# Substitutions in a minibinder against a Nocardia helix-turn-helix protein

Target, a helix-turn-helix domain-containing protein from Nocardia: MAEKIFDIVWDAIDDIRGDVENMRLRSQLMFELTDRIAAEGWSPDAAAEHLDVTAARISDLLGGRTQLFSLDALVNMIAAAGLRVQVLIT

Starting binder, 66 residues: SVEEILEALAEIARRVRERPPPYRLTKEEREEVFSLITQLQIKGGPEGTELADEFYDDFIEWLESN

Predicted starting complex, target first:
Amino acid sequence: MAEKIFDIVWDAIDDIRGDVENMRLRSQLMFELTDRIAAEGWSPDAAAEHLDVTAARISDLLGGRTQLFSLDALVNMIAAAGLRVQVLIT
Amino acid sequence: SVEEILEALAEIARRVRERPPPYRLTKEEREEVFSLITQLQIKGGPEGTELADEFYDDFIEWLESN
């Protein structure tokens, strides 16, 4: 079921290489931030304070609104969370 | 839930397939697809993470074929 849906979506995407890698990385960083919030047990207000953003921004993060986050913003939030980014290119 | 997210993706796929060729996503639909995949990863637990990885792995395989 999911495989057929994914095939249809990929066949329909027009401009794919740079956008997809950018989106994948942003999605992964958003996941890591969300995972850190859950691991720490932070409320939305506490998460906002620790990540140096607004609570509305935390709502956008937890809602998976990838289009609202640049890589720059995500890297800054990762650093504020006390995490370090390492890049592996394969 | 994972099921709700997959249903939303299925709805986008259905709409695309009902259009005349070429079957292309609008910019808004592309953003929605990637938001939904991110939601799978964030909200879907291990199953959602696995599906999100599968989505991106299929893309990588497609790139290597083209």
């Amino acid at each position: 079921m999911a495989e057929k849906i994914f095939d249809i979506v990929w066949d329909a995407i027009d401009d794919i290489r740079g956008d997809v890698e950018n989106m994948r990385l942003r999605s992964q960083l958003m996941f890591e931030l969300t995972d850190r919030i859950a691991a720490e047990g932070w409320s939305p207000d506490a998460a906002a304070e620790h990540l140096d953003v607004t609570a509305a921004r935390i709502s956008d993060l937890l809602g998976g609104r990838t289009q609202l986050f640049s890589l720059d913003a995500l890297v800054n939030m990762i650093a504020a969370a006390g995490l370090r980014v390492q890049v592996l290119i394969t | 839930s994972v099921e709700e997210i997959l249903e939303a993706l299925a709805e986008i796929a259905r709409r695309v397939r009902e259009r005349p060729p070429p079957y292309r996503l609008t910019k808004e639909e592309r953003e929605e697809v990637f938001s939904l995949i991110t939601q799978l990863q964030i909200k879907g637990g291990p199953e959602g993470t696995e599906l999100a990885d599968e989505f991106y792995d299929d893309f990588i395989e497609w790139l290597e074929s083209n």

The site is mostly helical. It includes the target's nonpolar Phe6, Trp10, Val20, Met23 and Phe31, charged Asp15 and Arg24, and polar Ser27 and Thr66. All structures and outcomes here are model predictions, untested by experiment.

Each design is made from the template, the best sequence so far. The first template is the starting binder, which has no reliable placement on the target.

## Design 1: Phe55→Leu

Binder Phe55, in helix 3, has no assignable contacts in the template. The predicted verdict on leucine is essentially unchanged binding. Leu55 finds no consistent partner on the target and is not kept.

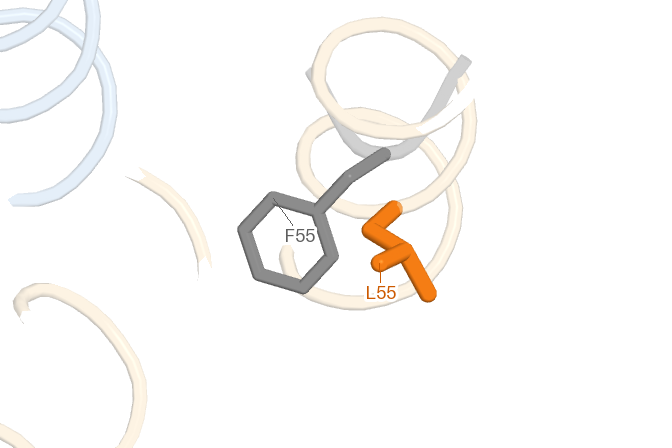
Phe55→Leu, with the old binder laid onto the new pose, the old side chain gray and the new one orange; target residues, otherwise blue, are too distant to be drawn. In every panel, a dashed line is a polar contact in that particular model; some don't hold up in repeat predictions, and the text doesn't count them.

## Design 2: Glu54→Arg and Phe55→Leu

These helix 3 neighbors have no defined partners. With one charge reversed and one ring removed, the modelled complex appears about as stable as the template. Placement remains uncertain, and the template stands.

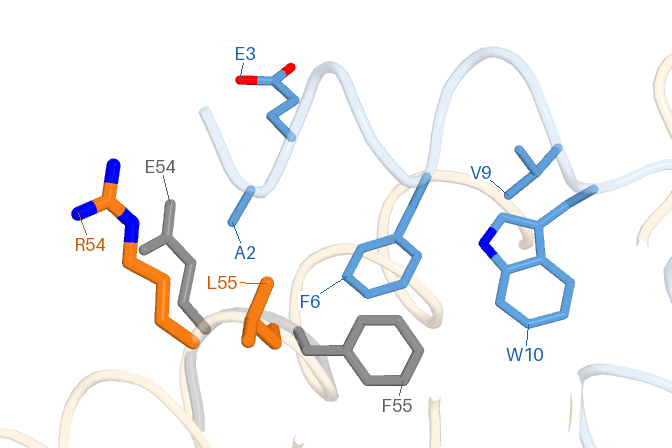
Glu54→Arg and Phe55→Leu with target Glu3, Phe6 and Trp10.

## Design 3: Phe34→Arg and Lys43→Asp

Both substitutions alter charge in binder helix 2, where contacts are undefined. The expected effect on affinity is detrimental. No dependable pose explains the loss or assigns it to either change, and both are dropped.

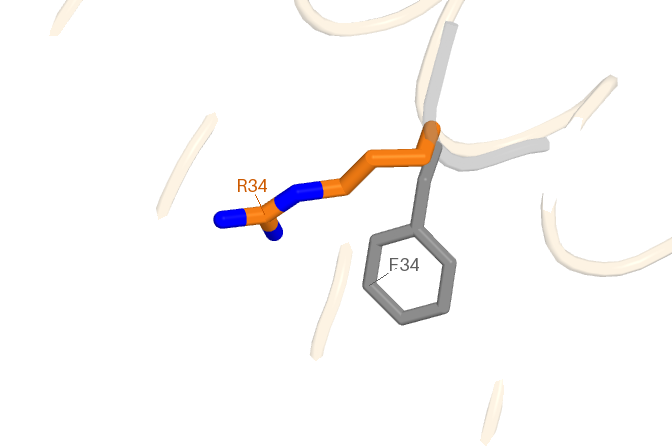
Phe34→Arg, with the old binder laid onto the new pose and no target residue near enough to draw.

## Design 4: Glu31→Met and Ile60→Lys

Binder helix 2 loses a charge and helix 3 gains one, at positions without known partners. Checked in silico, the pair looks like a wash. Met31 rests against target Gln67, while Lys60 makes no lasting contact. Neither is kept.

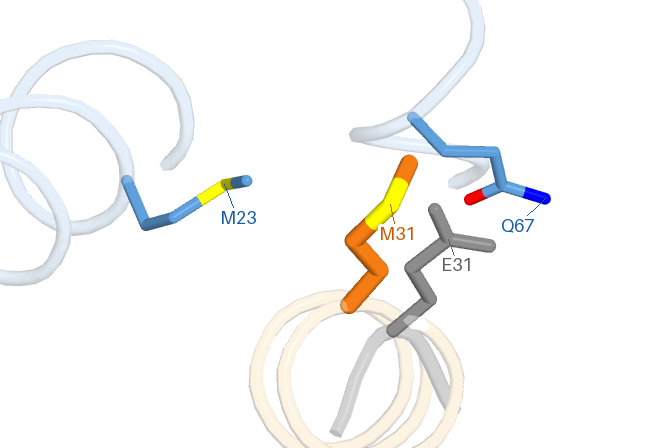
Glu31→Met with target Met23 and Gln67.

## Design 5: Phe55→Tyr

Tyrosine adds a hydroxyl to binder Phe55, whose contacts are still undefined. The computed verdict is roughly unchanged binding. The binder again fails to settle on the target, and the template stays.

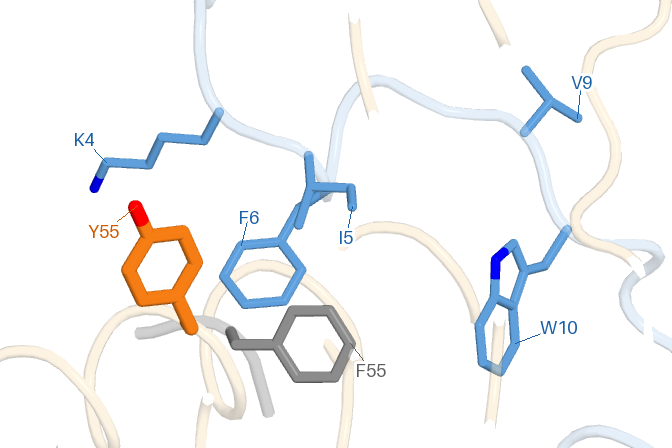
Phe55→Tyr with target Phe6, Val9 and Trp10.

## Design 6: Phe34→Tyr

The same hydroxyl goes onto binder Phe34 in helix 2, also without assigned contacts. Carrying it, the modelled complex appears far more stable, and this design becomes the template.

The binder now has a defined pose. Tyr34 hydrogen-bonds to target Asp15, lies against target Met23 and makes a backbone hydrogen bond to target Thr66. Tyrosine probably suits this mixed surface because it offers a ring to the methionine and a donor to the carboxylate, whereas phenylalanine offers only the ring.

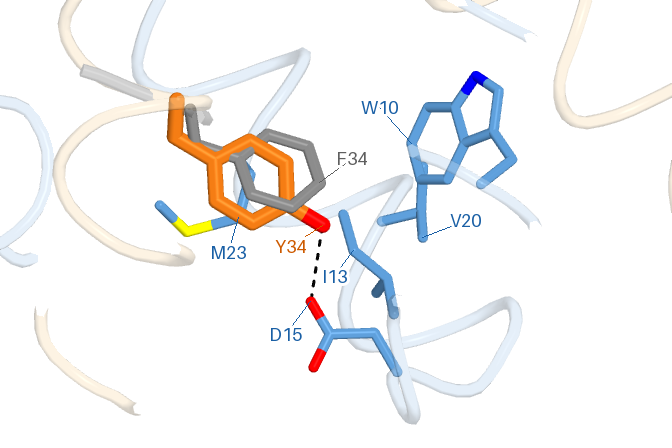
Phe34→Tyr with target Ile13, Asp15 and Met23.

## Design 7: Leu9→Gly

Binder Leu9, in helix 1, only grazes target Ile5 and Phe6. The predicted effect of glycine on affinity is strongly detrimental, and the pose becomes uncertain. Such light contacts hardly explain the loss; glycine may instead destabilize the helix or the binder's core. Leu9 stays.

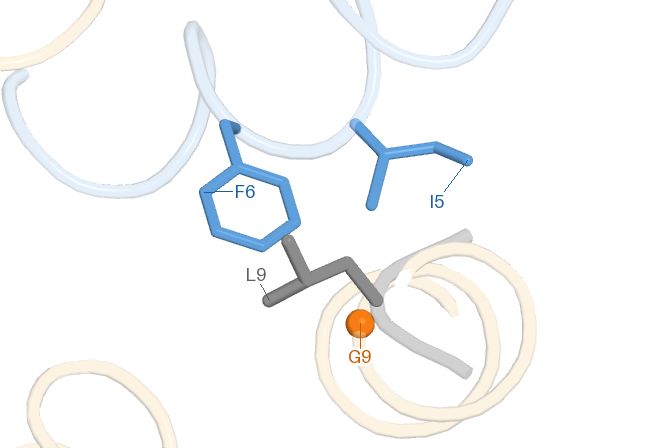
Leu9→Gly with target Ile5 and Phe6.

## Design 8: Tyr34→Ile and Ile42→Val

In binder helix 2, Tyr34 engages target Asp15, Met23 and Thr66, while Ile42 meets target Met30, Phe31 and Thr34. In silico, the pair looks like a major downgrade, with no reliable pose, and is dropped. Isoleucine cannot supply tyrosine's side-chain hydrogen bond, a plausible cause, although the shorter Val42 may contribute.

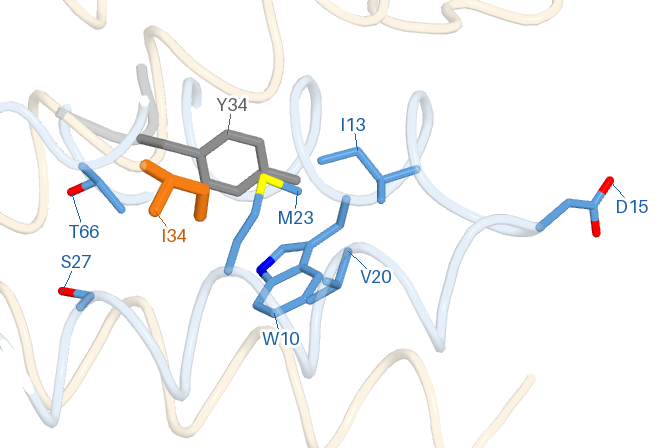
Tyr34→Ile with target Asp15, Met23 and Thr66.

## Design 9: Arg30→Val and Phe59→Leu

Binder Arg30, in helix 2, forms a salt bridge with target Asp15, and binder Phe59, in helix 3, leans on target Trp10 and Val20. The predicted verdict is sharply reduced binding, so the template stands. The pose is lost, perhaps because valine cannot pair with the carboxylate, but this design cannot separate the two substitutions.

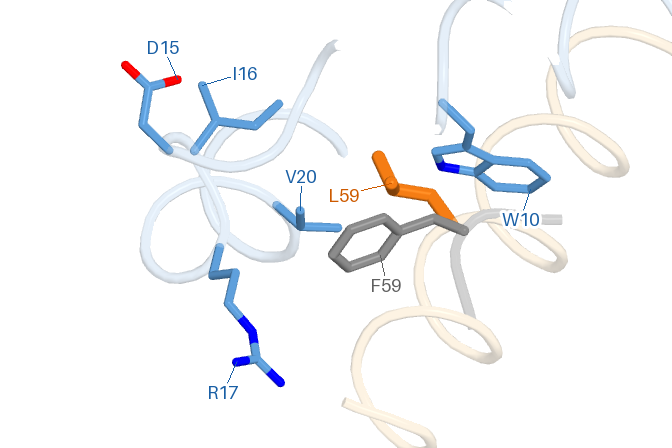
Phe59→Leu with target Trp10, Asp15 and Val20.

## Design 10: Thr38→Leu and Lys43→Arg

In helix 2, binder Thr38 hydrogen-bonds to target Ser27 and Thr66 and touches target Met30 and Gly64. Binder Lys43 just brushes target Leu62. With both substitutions, the modelled complex appears far less stable than the template, and neither is kept. Placement becomes unreliable, possibly because leucine brings bulk and no hydroxyl to a polar spot, though Arg43 is not excluded.

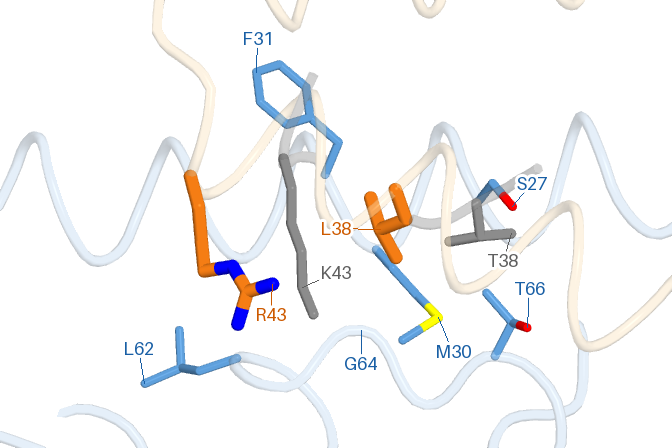
Thr38→Leu and Lys43→Arg with target Ser27, Leu62 and Thr66.

## Design 11: Asp57→Trp

Binder Asp57, in helix 3, makes a salt bridge with target Arg24. The expected effect of tryptophan on affinity is severely detrimental, and no clear pose remains. A large neutral ring probably costs the charge pairing and may crowd the interface. Asp57 stays.

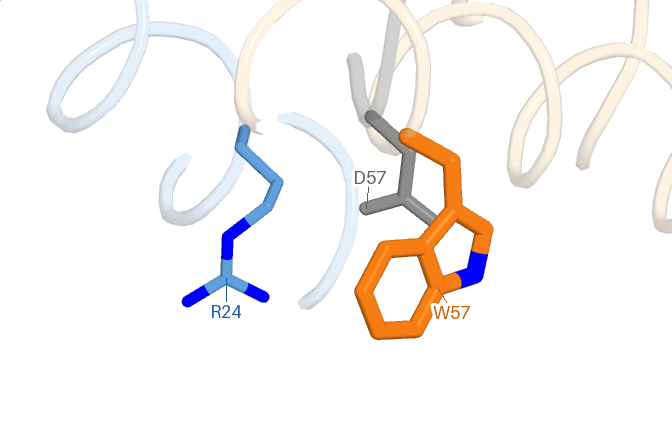
Asp57→Trp with target Arg24.

## Design 12: Gln41→Leu

Binder Gln41, in helix 2, lies against target Phe31. Checked in silico, leucine looks like an upgrade, and it joins Tyr34 in the template.

Leu41 touches target Ser27 as well as Phe31, and a hydrocarbon side chain likely suits that aromatic ring better than an amide does. Elsewhere, binder Leu6 reaches target Phe6, binder Arg30 reaches target Ile13, and binder Gln39 hydrogen-bonds to the backbone of target Gly63. Binder Ile42 loses target Met30 and Phe31, so the gain may partly reflect a shift in seating.

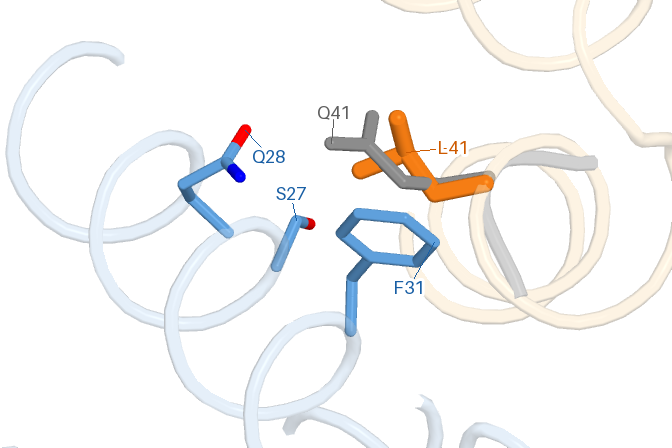
Gln41→Leu with target Ser27, Gln28 and Phe31.

## Design 13: Phe55→Leu

In this template, binder Phe55 sits against target Phe6 and Trp10. The computed verdict on leucine is greatly reduced binding, and the template is retained.

Leu55 touches target Ala2 and Phe6 but misses Trp10. Binder helix 1 also rearranges its contacts, losing some with target Ile5, Phe6 and Ala12 while gaining a salt bridge to target Asp7. In this sequence, the smaller side chain seems to favor a poorer seating.

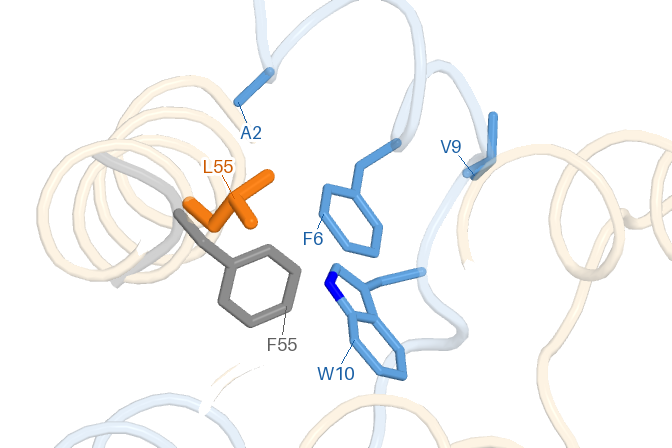
Phe55→Leu with target Ala2, Phe6 and Trp10.

## Design 14: Glu54→Lys

Binder Glu54 touches the like-charged target Glu3. Carrying lysine, the modelled complex appears about as stable as the template. Lys54 keeps the contact and removes the repulsion but forms no salt bridge, suggesting that charge matters little here. It is not adopted.

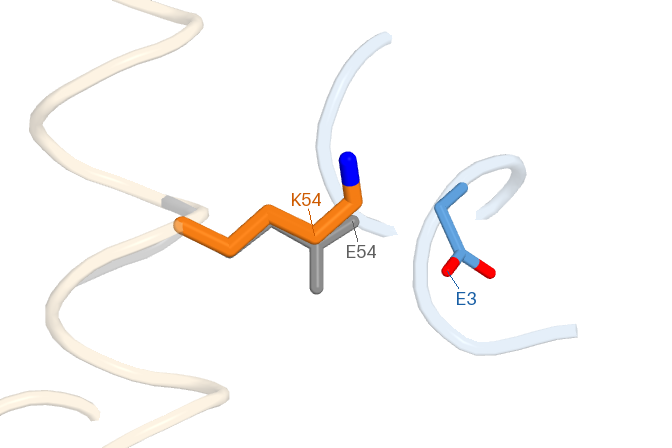
Glu54→Lys with target Glu3.

## Design 15: Arg30→Ala

Binder Arg30 lies along target Ile13 and pairs with target Asp15. The predicted effect of alanine on affinity is strongly detrimental, and the pose is lost. This single change suggests that arginine's reach and charge both may matter, and that its removal could account for design 9. Arg30 stays.

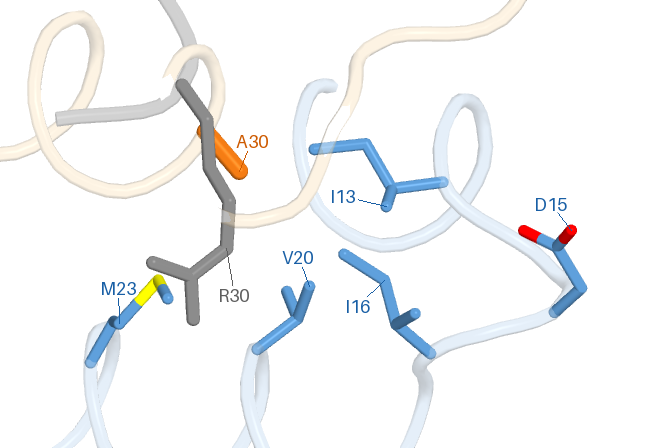
Arg30→Ala with target Ile13 and Asp15.

## Design 16: Phe55→Leu and Phe59→Leu

Binder Phe55 contacts target Phe6 and Trp10, and binder Phe59 contacts target Trp10, Ile13 and Val20. In silico, the pair looks like an upgrade, and both enter the template.

Leu55 holds target Phe6 and Trp10, while Leu59 keeps target Trp10 and Val20. Binder Leu9, Val16 and Tyr34 gain packing with target Phe6, Ile8 and Asp15, respectively, and binder Leu6 and Leu51 leave target Phe6. Only Leu59 distinguishes this design from design 13, so it reverses the penalty of Leu55. Shrinking both side chains may let helix 3 settle evenly against target Trp10, although Leu59 alone is untested.

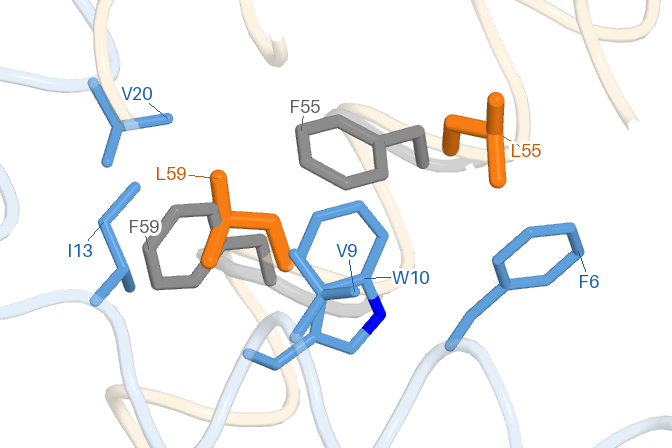
Phe55→Leu and Phe59→Leu with target Phe6, Trp10 and Val20.

## The resulting binder

Design 16 is the best overall, carrying Phe34→Tyr, Gln41→Leu, Phe55→Leu and Phe59→Leu. It ranks far above the start and has a confidently predicted interface.

Final sequence: SVEEILEALAEIARRVRERPPPYRLTKEEREEVYSLITQLLIKGGPEGTELADELYDDLIEWLESN

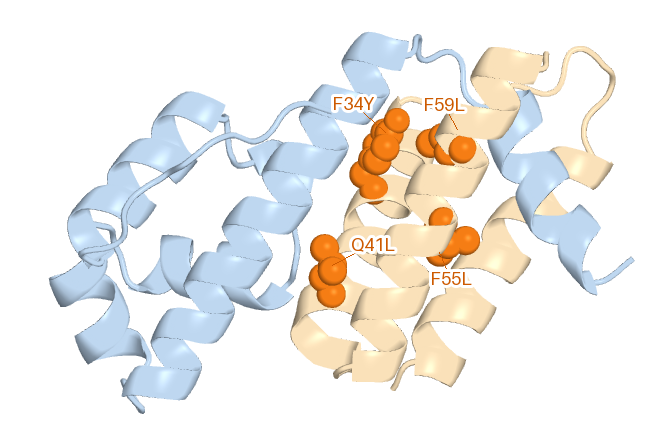
The final complex, with the target pale blue, the binder pale orange and side chains that differ from the start as orange spheres.

## What this target wants

In binder helix 2, the predictions most clearly favor tyrosine at 34 and arginine at 30, both engaging target Asp15. They also favor leucine at 41 against target Phe31. A small hydroxyl-bearing residue at binder position 38 appears to suit target Ser27 and Thr66, though that evidence comes from a paired substitution.

In binder helix 3, they favor an acidic residue at 57 facing target Arg24, and leucines together at 55 and 59 around target Trp10. Binder Tyr56 and Trp62 also line the modelled interface but are never varied. Helix 1 adds nonpolar contact with target Ile5, Phe6 and Ile8.

On the binder, the predictions argue against glycine at 9, small nonpolar residues at 30, losing the tyrosine at 34, a bulky ring at 57, and Leu55 alongside Phe59 once the pose is established. Reversing the charge at 54 brings no expected gain.